# A minibinder against an actinomycete polyketide cyclase family protein

The starting design was an 86-residue helical minibinder that lay with its first and third helices against a largely hydrophobic surface. Its target was a protein from Actinomycetes annotated as polyketide cyclase / dehydrase and lipid transport.

Target sequence: MAKVEVQVASQMTPEQAWKLASDLGRFDEWLTIFGGWRSAVPDIIEVGTRVSALIKVKGFRNVIHWEVTQYDEPRRIEMRGHGRGGVRIALMMTVGEDPAGSCFHLVADLSGGLLSGPVGSLVAKVLTSDVRKSVQNLAALH

Starting design: SKNLSPEERAQERKDLLELAKFQVRLIGERFAWSKNPRLRRTFKRAARALQKGHLGAEYREFEKVVAEVVAKNAAKKAAGIEPDDD

In silico complex, binder last:
């Protein structure tokens, strides 16, 4: 119901784009809403991998506990997250081919508690600008 | 629903209150400056109640009014009309 969706082209090849996007140690270099890892960060990502990250948005802070539910390297990752206030997130990110090199496609469905209502849909619209900026940063990072 | 201890229920209420405050803050300038006095009033009432620690009827009325704005803007977009502010 509350949905964030962005698509951003990059000059990186799909393989380069994936390697950069999946480098958990570099998230602070591009993800504008990232406040640091609150769990161990594994060397290898696979289905069942669990990580926790602090997300900061305009003074609001919430630790999101993520689990990887699909991992089709180097094309697709799906994750489920939950945080305080009943926040639930279903995240999908793909890297595909594009005439410029590659294309990031990120979709986040936000739900649970207050986010499932009409206010949540407007919140998602506002969050989309932060997420788009983050993915634009990622696309330009190399 | 989960069987929560009284302490866990209290924490859940605090977390929901903080989420509600964040949501109202994030979109509130649009409603605070709306030319529609109903939007301005429902925003102000919800914001005041949340500051007092009350997540209840004032927030629910705010949600109802937001739902009407979202529906109105969706109808205008489908008809090719520029939506009003929200």
């Amino acid at each position: 119901m509350a949905k964030v969706e962005v698509q951003v082209a990059s000059q990186m090849t799909p393989e380069q784009a994936w390697k950069l996007a999946s480098d958990l140690g570099r998230f602070d270099e591009w993800l504008t809403i990232f406040g640091g890892w609150r769990s161990a960060v594994p060397d290898i990502i696979e289905v069942g991998t669990r990580v926790s990250a602090l997300i900061k948005v305009k003074g609001f802070r919430n630790v999101i506990h993520w689990e990887v539910t699909q991992y089709d390297e180097p094309r697709r990752i799906e994750m489920r997250g939950h945080g305080r206030g009943g926040v639930r997130i279903a995240l999908m990110m793909t890297v595909g081919e594009d005439p410029a090199g590659s294309c990031f496609h990120l979709v986040a469905d936000l739900s649970g508690g207050l986010l499932s209502g009409p206010v949540g849909s407007l919140v998602a619209k506002v969050l989309t600008s932060d997420v788009r900026k983050s993915v634009q940063n990622l696309a330009a990072l190399h | 629903s989960k069987n929560l201890s009284p302490e866990e229920r209290a924490q859940e209420r605090k977390d929901l209150l903080e989420l509600a405050k964040f949501q109202v803050r994030l979109i509130g300038e649009r409603f605070a400056w709306s030319k529609n006095p109903r939007l301005r009033r429902t925003f102000k009432r919800a914001a005041r109640a949340l500051q007092k620690g009350h997540l209840g009827a004032e927030y629910r009325e705010f949600e109802k009014v937001v739902a009407e704005v979202v529906a109105k803007n969706a109808a205008k977009k489908a008809a090719g009309i520029e939506p009003d502010d929200d």

Along binder helix 1, Leu19 and Phe22 met the target's strands around Phe60, while Gln23, Leu26, Ile27 and Phe31 followed the target helix bearing Val119, Leu122, Val123 and Val126. Binder helix 3 covered the target's Pro118, Val119 and Leu122.

All structures here were computed, and every verdict on binding came from a prediction about the interface, with nothing measured. Each mutant was made from the running best and compared with it. Residues belong to the binder unless assigned to the target.

## Helix 1 and the target loop at Leu114

The first mutant changed Gln23 to Leu in helix 1 and was predicted to bind better. Glutamine had rested against the target's Leu114, Val119 and Val123. Leucine kept those partners and added target Leu115, while Leu16 also reached target Leu114. Such oily surroundings probably suited a hydrocarbon side chain more than a polar amide. This became the running best.

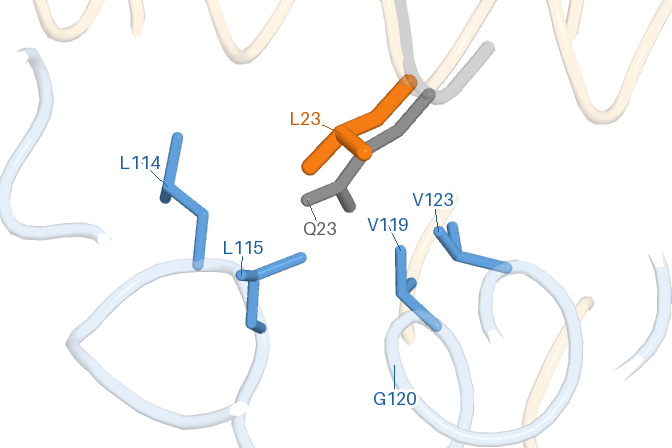
Gln23 to Leu, with the old side chain gray, the new one orange, and target residues including Leu114, Leu115, Val119 and Val123 blue. Here and below, any dashes link polar atoms that lie close in one sampled model; the text counts only contacts that most of the models share.

Leu16 to Thr and Val24 to Tyr came together in helix 1, and the predicted effect was positive. Leucine had contacted target Gly85 and Leu114, whereas threonine only brushed Gly85. Tyrosine grazed target Leu114 and Val119, where valine had lacked a lasting partner. Other contacts were rearranged, with Ala20, Phe31 and Trp33 gaining and Leu19, Leu23 and Leu26 losing. Neither substitution could be credited alone, and both were carried forward.

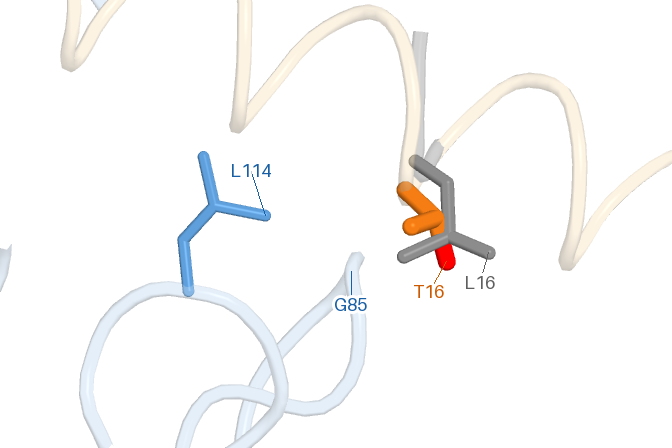
Leu16 to Thr beside target Gly85 and Leu114.

## The flanks of helices 1 and 2

With Glu29 to Trp in helix 1, the design underperformed badly in silico. Glutamate had been in glancing contact with target Lys58, and tryptophan found no steady partner. Exchanging a negative charge near that lysine for a large, unengaged ring may have been costly. Phe31 also let go of target Lys125, and Trp33 of target Leu122.

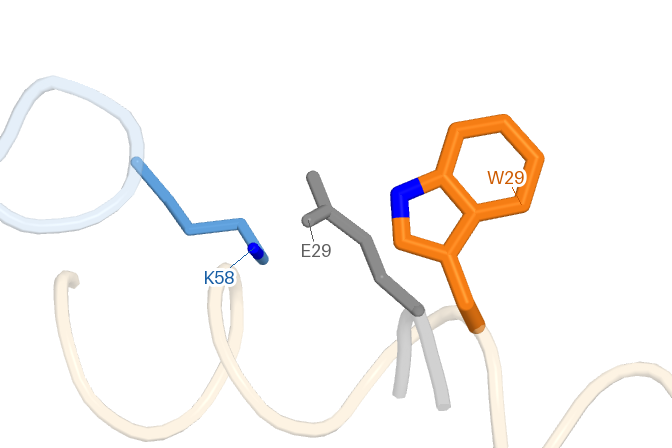
Glu29 to Trp near target Lys58.

Ala49 to Asp, in helix 2, was computed to be strongly unfavorable. Neither residue held a contact with the target, so direct interactions did not explain it. Aspartate is a poor helix former and is costly to bury, so it may have disturbed the binder's own fold.

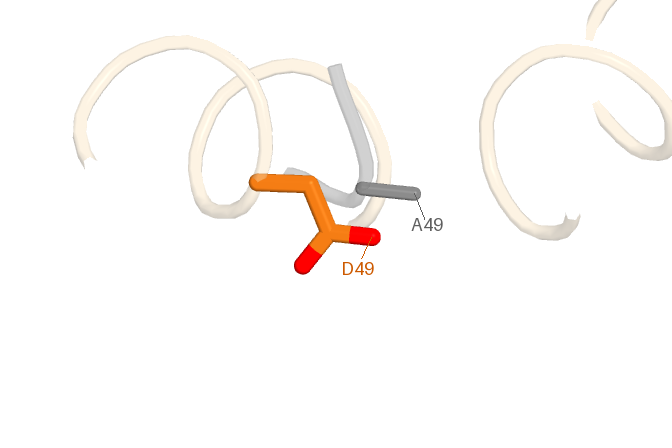
Ala49 to Asp, with no target residue close enough to draw.

The next mutant combined Phe31 to Asp in helix 1 with Leu55 to Ser in a loop, and it was predicted to bind far worse. Phenylalanine had lain against target Leu122 and Lys125, and leucine against target Leu114. The small polar replacements kept none of this, and the binder shifted on the target. Lost hydrophobic cover was the likely cause, though the share of each substitution was unknown.

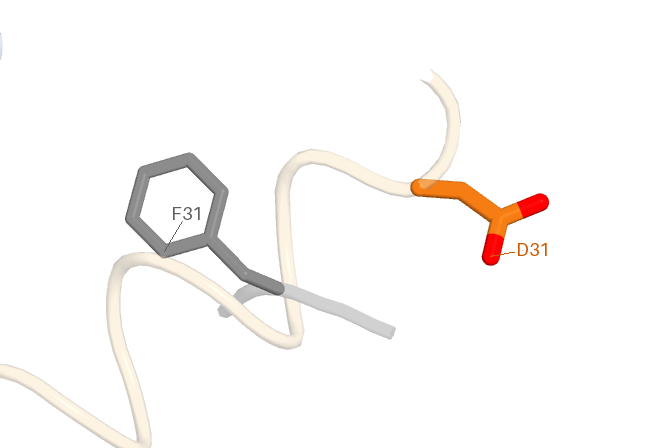
Phe31 to Asp, with the old binder laid onto the new pose and no target residue within drawing range.

## Helix 3 and its neighbors

In helix 3, Tyr59 to Arg together with Val66 to Ile was expected to reduce affinity. Position 59 still met target Leu114, and position 66 still met target Pro118 and Leu122, so their own contacts offered little explanation. The losses lay along helix 1, where Arg30, Phe31 and Trp33 gave up contacts with the target helix.

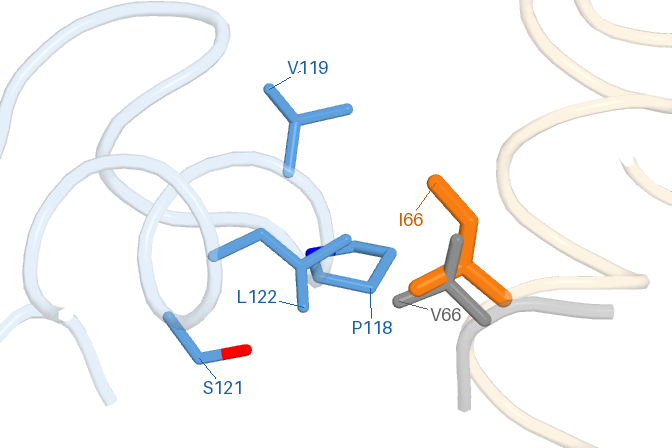
Val66 to Ile among target Pro118, Val119, Ser121 and Leu122.

For Leu19 to Met in helix 1, paired with Phe62 to His in helix 3, the predicted effect was negative. Methionine retained target Phe60 and Val87 but lost target Gly85. Histidine only skimmed target Val119, on which phenylalanine had rested. Either the flexible methionine or the smaller, more polar ring could have loosened the fit.

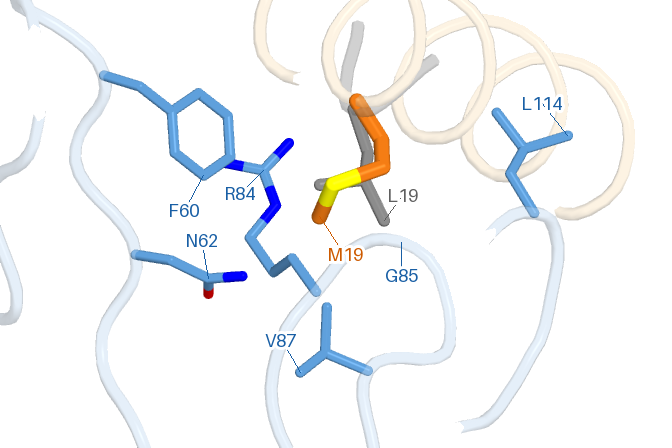
Leu19 to Met amid target residues including Phe60, Gly85, Val87 and Leu114.

## The rim and the binder's loops

Ala32 to Leu, in helix 1, underperformed by a wide margin in silico. Neither side chain engaged the target, but elsewhere Arg25 lost its hydrogen bond to the backbone of target Lys58, and Phe31 left target Lys125. The extra bulk may have crowded the binder internally, although the contacts did not establish that.

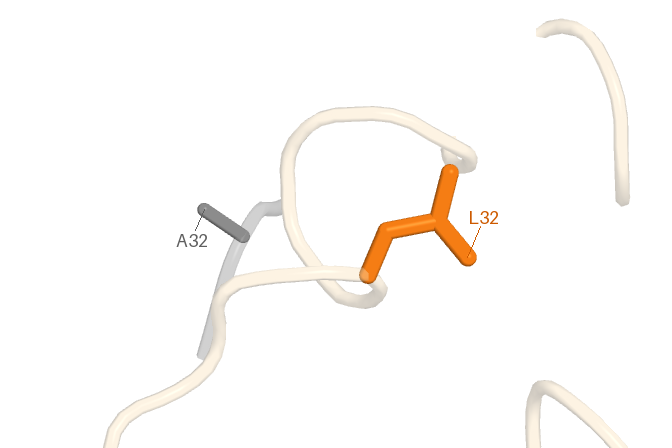
Ala32 to Leu, with the old binder overlaid on the new pose and no target residue near enough to show.

Arg25 to Ser in helix 1 and Leu55 to Ile in a loop were together expected to reduce affinity sharply. Serine did not keep arginine's hydrogen bond to the backbone of target Lys58, while isoleucine preserved the contact with target Leu114. Arg30 also left target Val126 and sat close to target Lys125. Repulsion between those positive charges may have contributed, but the substitutions could not be separated.

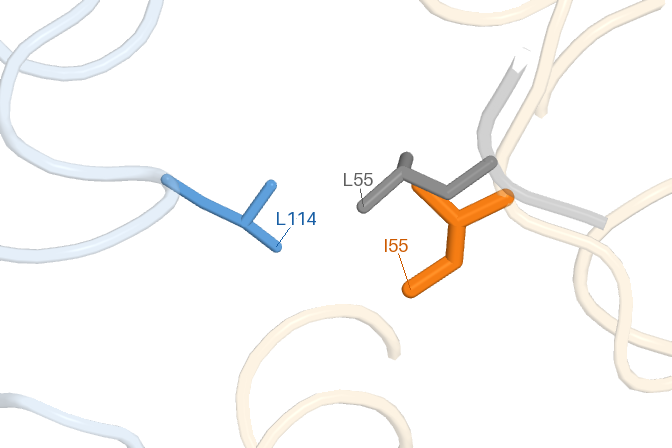
Leu55 to Ile next to target Leu114.

In the binder's tail, Asp85 to Trp was computed to be highly unfavorable. Aspartate had made no stable contact, and tryptophan reached target Leu122. However, Arg30 came away from target Val126, and Phe31 from target Lys125. The ring may have intruded on a patch that helix 1 already served.

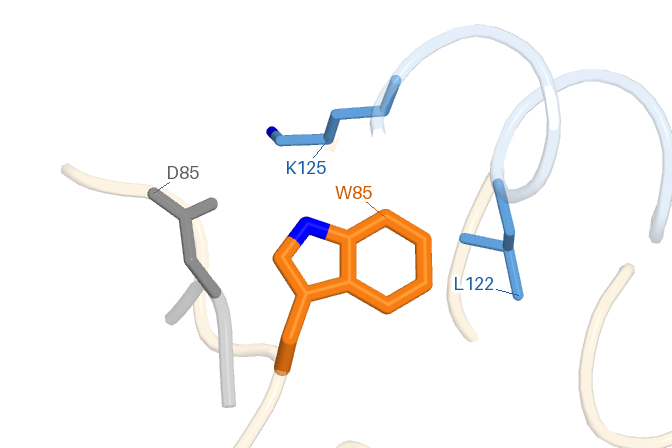
Asp85 to Trp near target Leu122 and Lys125, with the old binder laid onto the new pose.

The loop substitution His54 to Met outperformed the running best in silico. Neither residue had a steady partner on the target, so the effect was presumably indirect. The binder settled into a different pose, bringing Thr16 and Leu19 against target Leu114, and Leu26 against target Val123. It gave up the Arg25 hydrogen bond, along with the contacts of Ala20 with target Leu114 and Arg30 with target Val126. Met54 was carried forward.

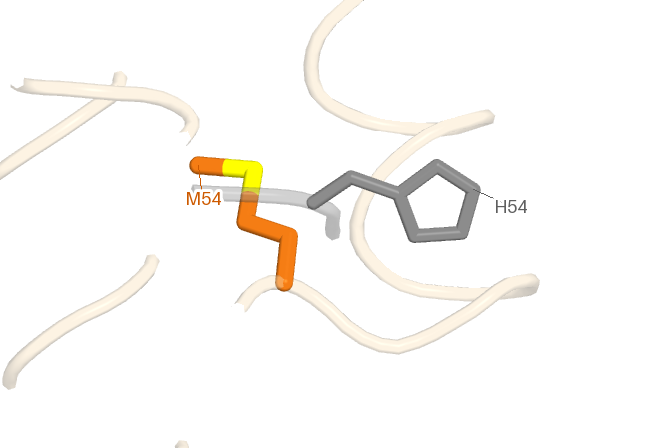
His54 to Met, with no target residue close enough to appear.

## Helices 1 and 2 across the target's helix and strands

A mutant with Arg30 to Phe in helix 1 and Ala49 to Gly in helix 2 was predicted to bind worse. In the new pose, arginine had donated a hydrogen bond to the backbone of target Lys125. Phenylalanine traded this for nonpolar contact with target Val126, and glycine lost alanine's light touch on target Val119. The missing bond or a more flexible helix 2 could each have been responsible.

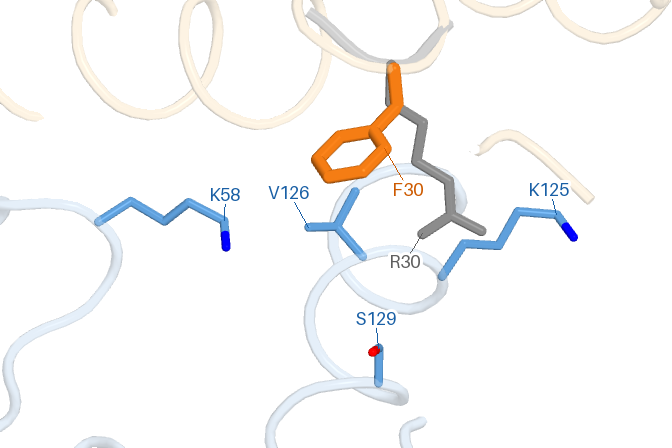
Arg30 to Phe with target Lys58, Lys125, Val126 and Ser129.

Ala20 to Glu with Phe22 to Val, both in helix 1, had a strongly negative predicted effect. Glutamate pressed against target Leu114, which alanine had only grazed. Valine kept target Phe60 but no longer reached target Val57. The pose moved, and Thr16 and Leu19 lost target Leu114. A charge beside a hydrophobic residue and thinner cover of the strands were both plausible costs.

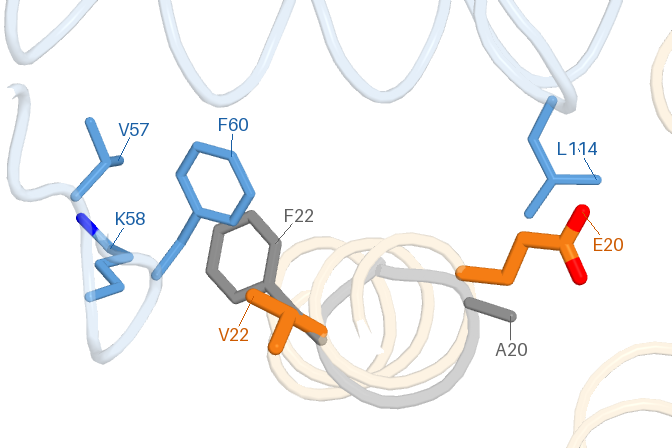
Phe22 to Val and Ala20 to Glu with target Val57, Lys58, Phe60 and Leu114.

On its own, Ala20 to Leu was predicted to bind much worse. Leucine made fuller contact with target Leu114 than alanine had, but Thr16 and Leu50 both lost that same partner. Since charged and hydrophobic replacements had each accompanied the displacement of other residues from it, size looked like the shared problem at position 20.

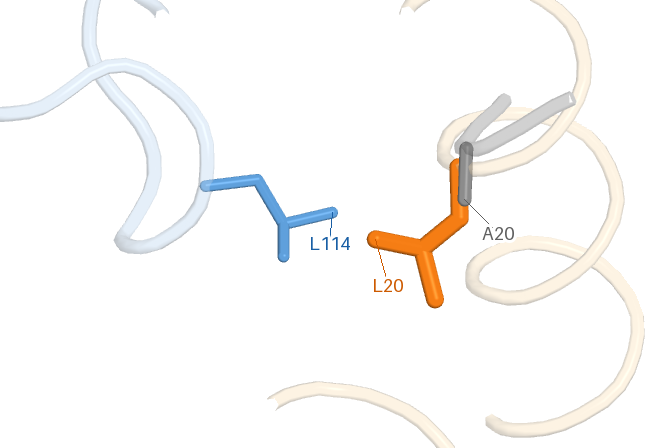
Ala20 to Leu beside target Leu114.

Phe22 to Trp, in helix 1, was computed to be unfavorable. Tryptophan maintained the contacts with target Val57 and Phe60 and added a hydrogen bond to the Val57 backbone. The contacts therefore did not account for the result. Perhaps the larger ring fitted less comfortably, or the bond failed to repay the cost of removing water from its polar groups.

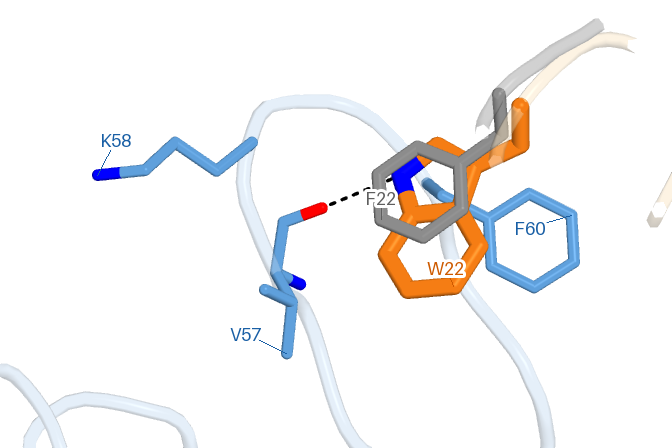
Phe22 to Trp with target Val57, Lys58 and Phe60.

In helix 2, Thr42 to Phe was expected to reduce affinity greatly. Threonine had nestled against target Pro118 and Leu122, whereas phenylalanine made no lasting contact. The binder moved, Ile27 lost target Val123, and both Arg30 and Phe31 lost target Lys125. The ring was probably too large for the space that threonine had occupied.

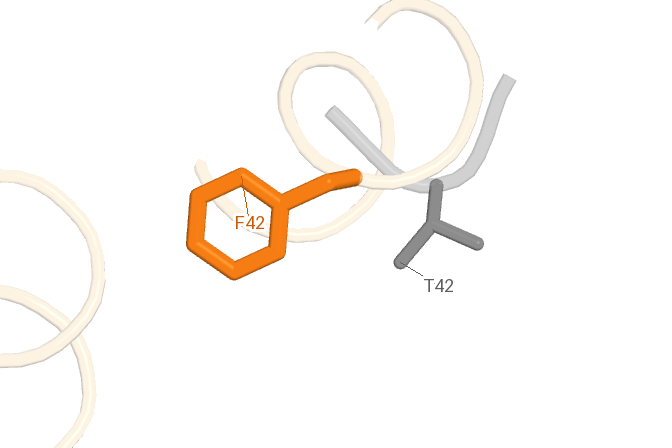
Thr42 to Phe, with the old binder superimposed on the new pose and no target residue close enough to draw.

Combining Thr16 to Trp and Phe22 to Tyr in helix 1 gave a mutant that underperformed in silico. Tryptophan kept threonine's contact with target Leu114, but Leu23 lost its own. Tyrosine hydrogen-bonded to the backbone of target Val57 and stayed on target Phe60, while giving up the nonpolar contact with Val57. Crowding at position 16 or added polarity at position 22 may have been to blame.

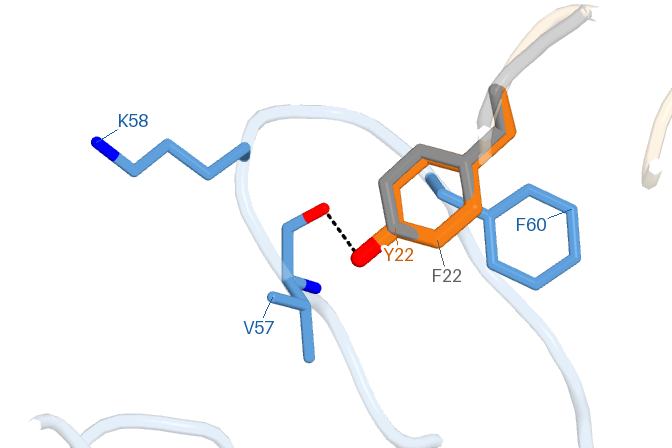
Phe22 to Tyr with target Val57, Lys58 and Phe60.

For Leu19 to Asn, in helix 1, the predicted effect was negative. Leucine had bridged the target's Phe60, Gly85, Val87 and Leu114. Asparagine held only target Gly85, adding a hydrogen bond to its backbone, and Asp15 no longer rested against target Arg84. The polar bond apparently did not make up for leaving the hydrophobic patch uncovered.

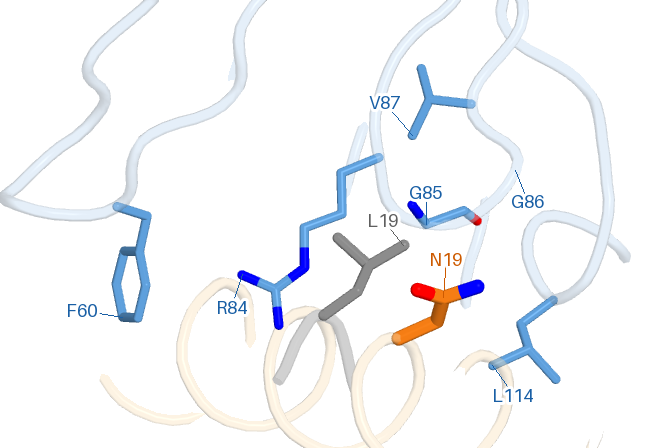
Leu19 to Asn among target residues including Phe60, Arg84, Gly85, Val87 and Leu114.

## The whole interface

The best design overall carried Gln23 to Leu, Leu16 to Thr, Val24 to Tyr and His54 to Met. It was predicted to bind far better than the start, and its interface was modelled with confidence. Helix 1 still ran across the site, but helix 2 now covered the part of the target helix where helix 3 had begun.

Final design: SKNLSPEERAQERKDTLELAKFLYRLIGERFAWSKNPRLRRTFKRAARALQKGMLGAEYREFEKVVAEVVAKNAAKKAAGIEPDDD

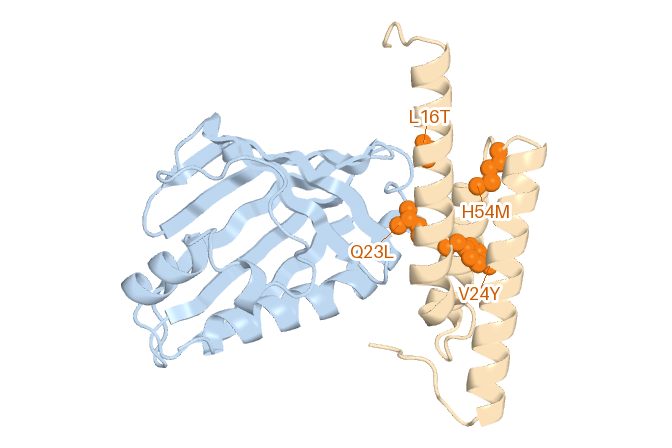
The whole final complex, with the target pale blue, the binder pale orange and the side chains that differ from the start as orange spheres.

For this target, the predictions favored a closely fitted hydrophobic face. Leucine at 19 and phenylalanine at 22 covered the target's strands around Phe60, and leucine at 23 met the target's Leu114 and Leu115. Leu26, Ile27 and Phe31 followed the target helix, while Thr42, Phe43, Ala46 and Leu50 covered its Pro118, Val119 and Leu122. Polar links lay at the ends, in a salt bridge from Asp15 to target Arg84 and a hydrogen bond from Arg30 to the backbone of target Lys125. Away from direct contact, methionine was preferred to histidine at 54.

The predictions also favored keeping alanine at 20, 32 and 49 and a small side chain at 42, and avoiding tryptophan in place of the acidic residues at 29 and 85. At 19 and 22, they favored the nonpolar fit of leucine and phenylalanine over every replacement tried, including those that added a hydrogen bond to the target's backbone.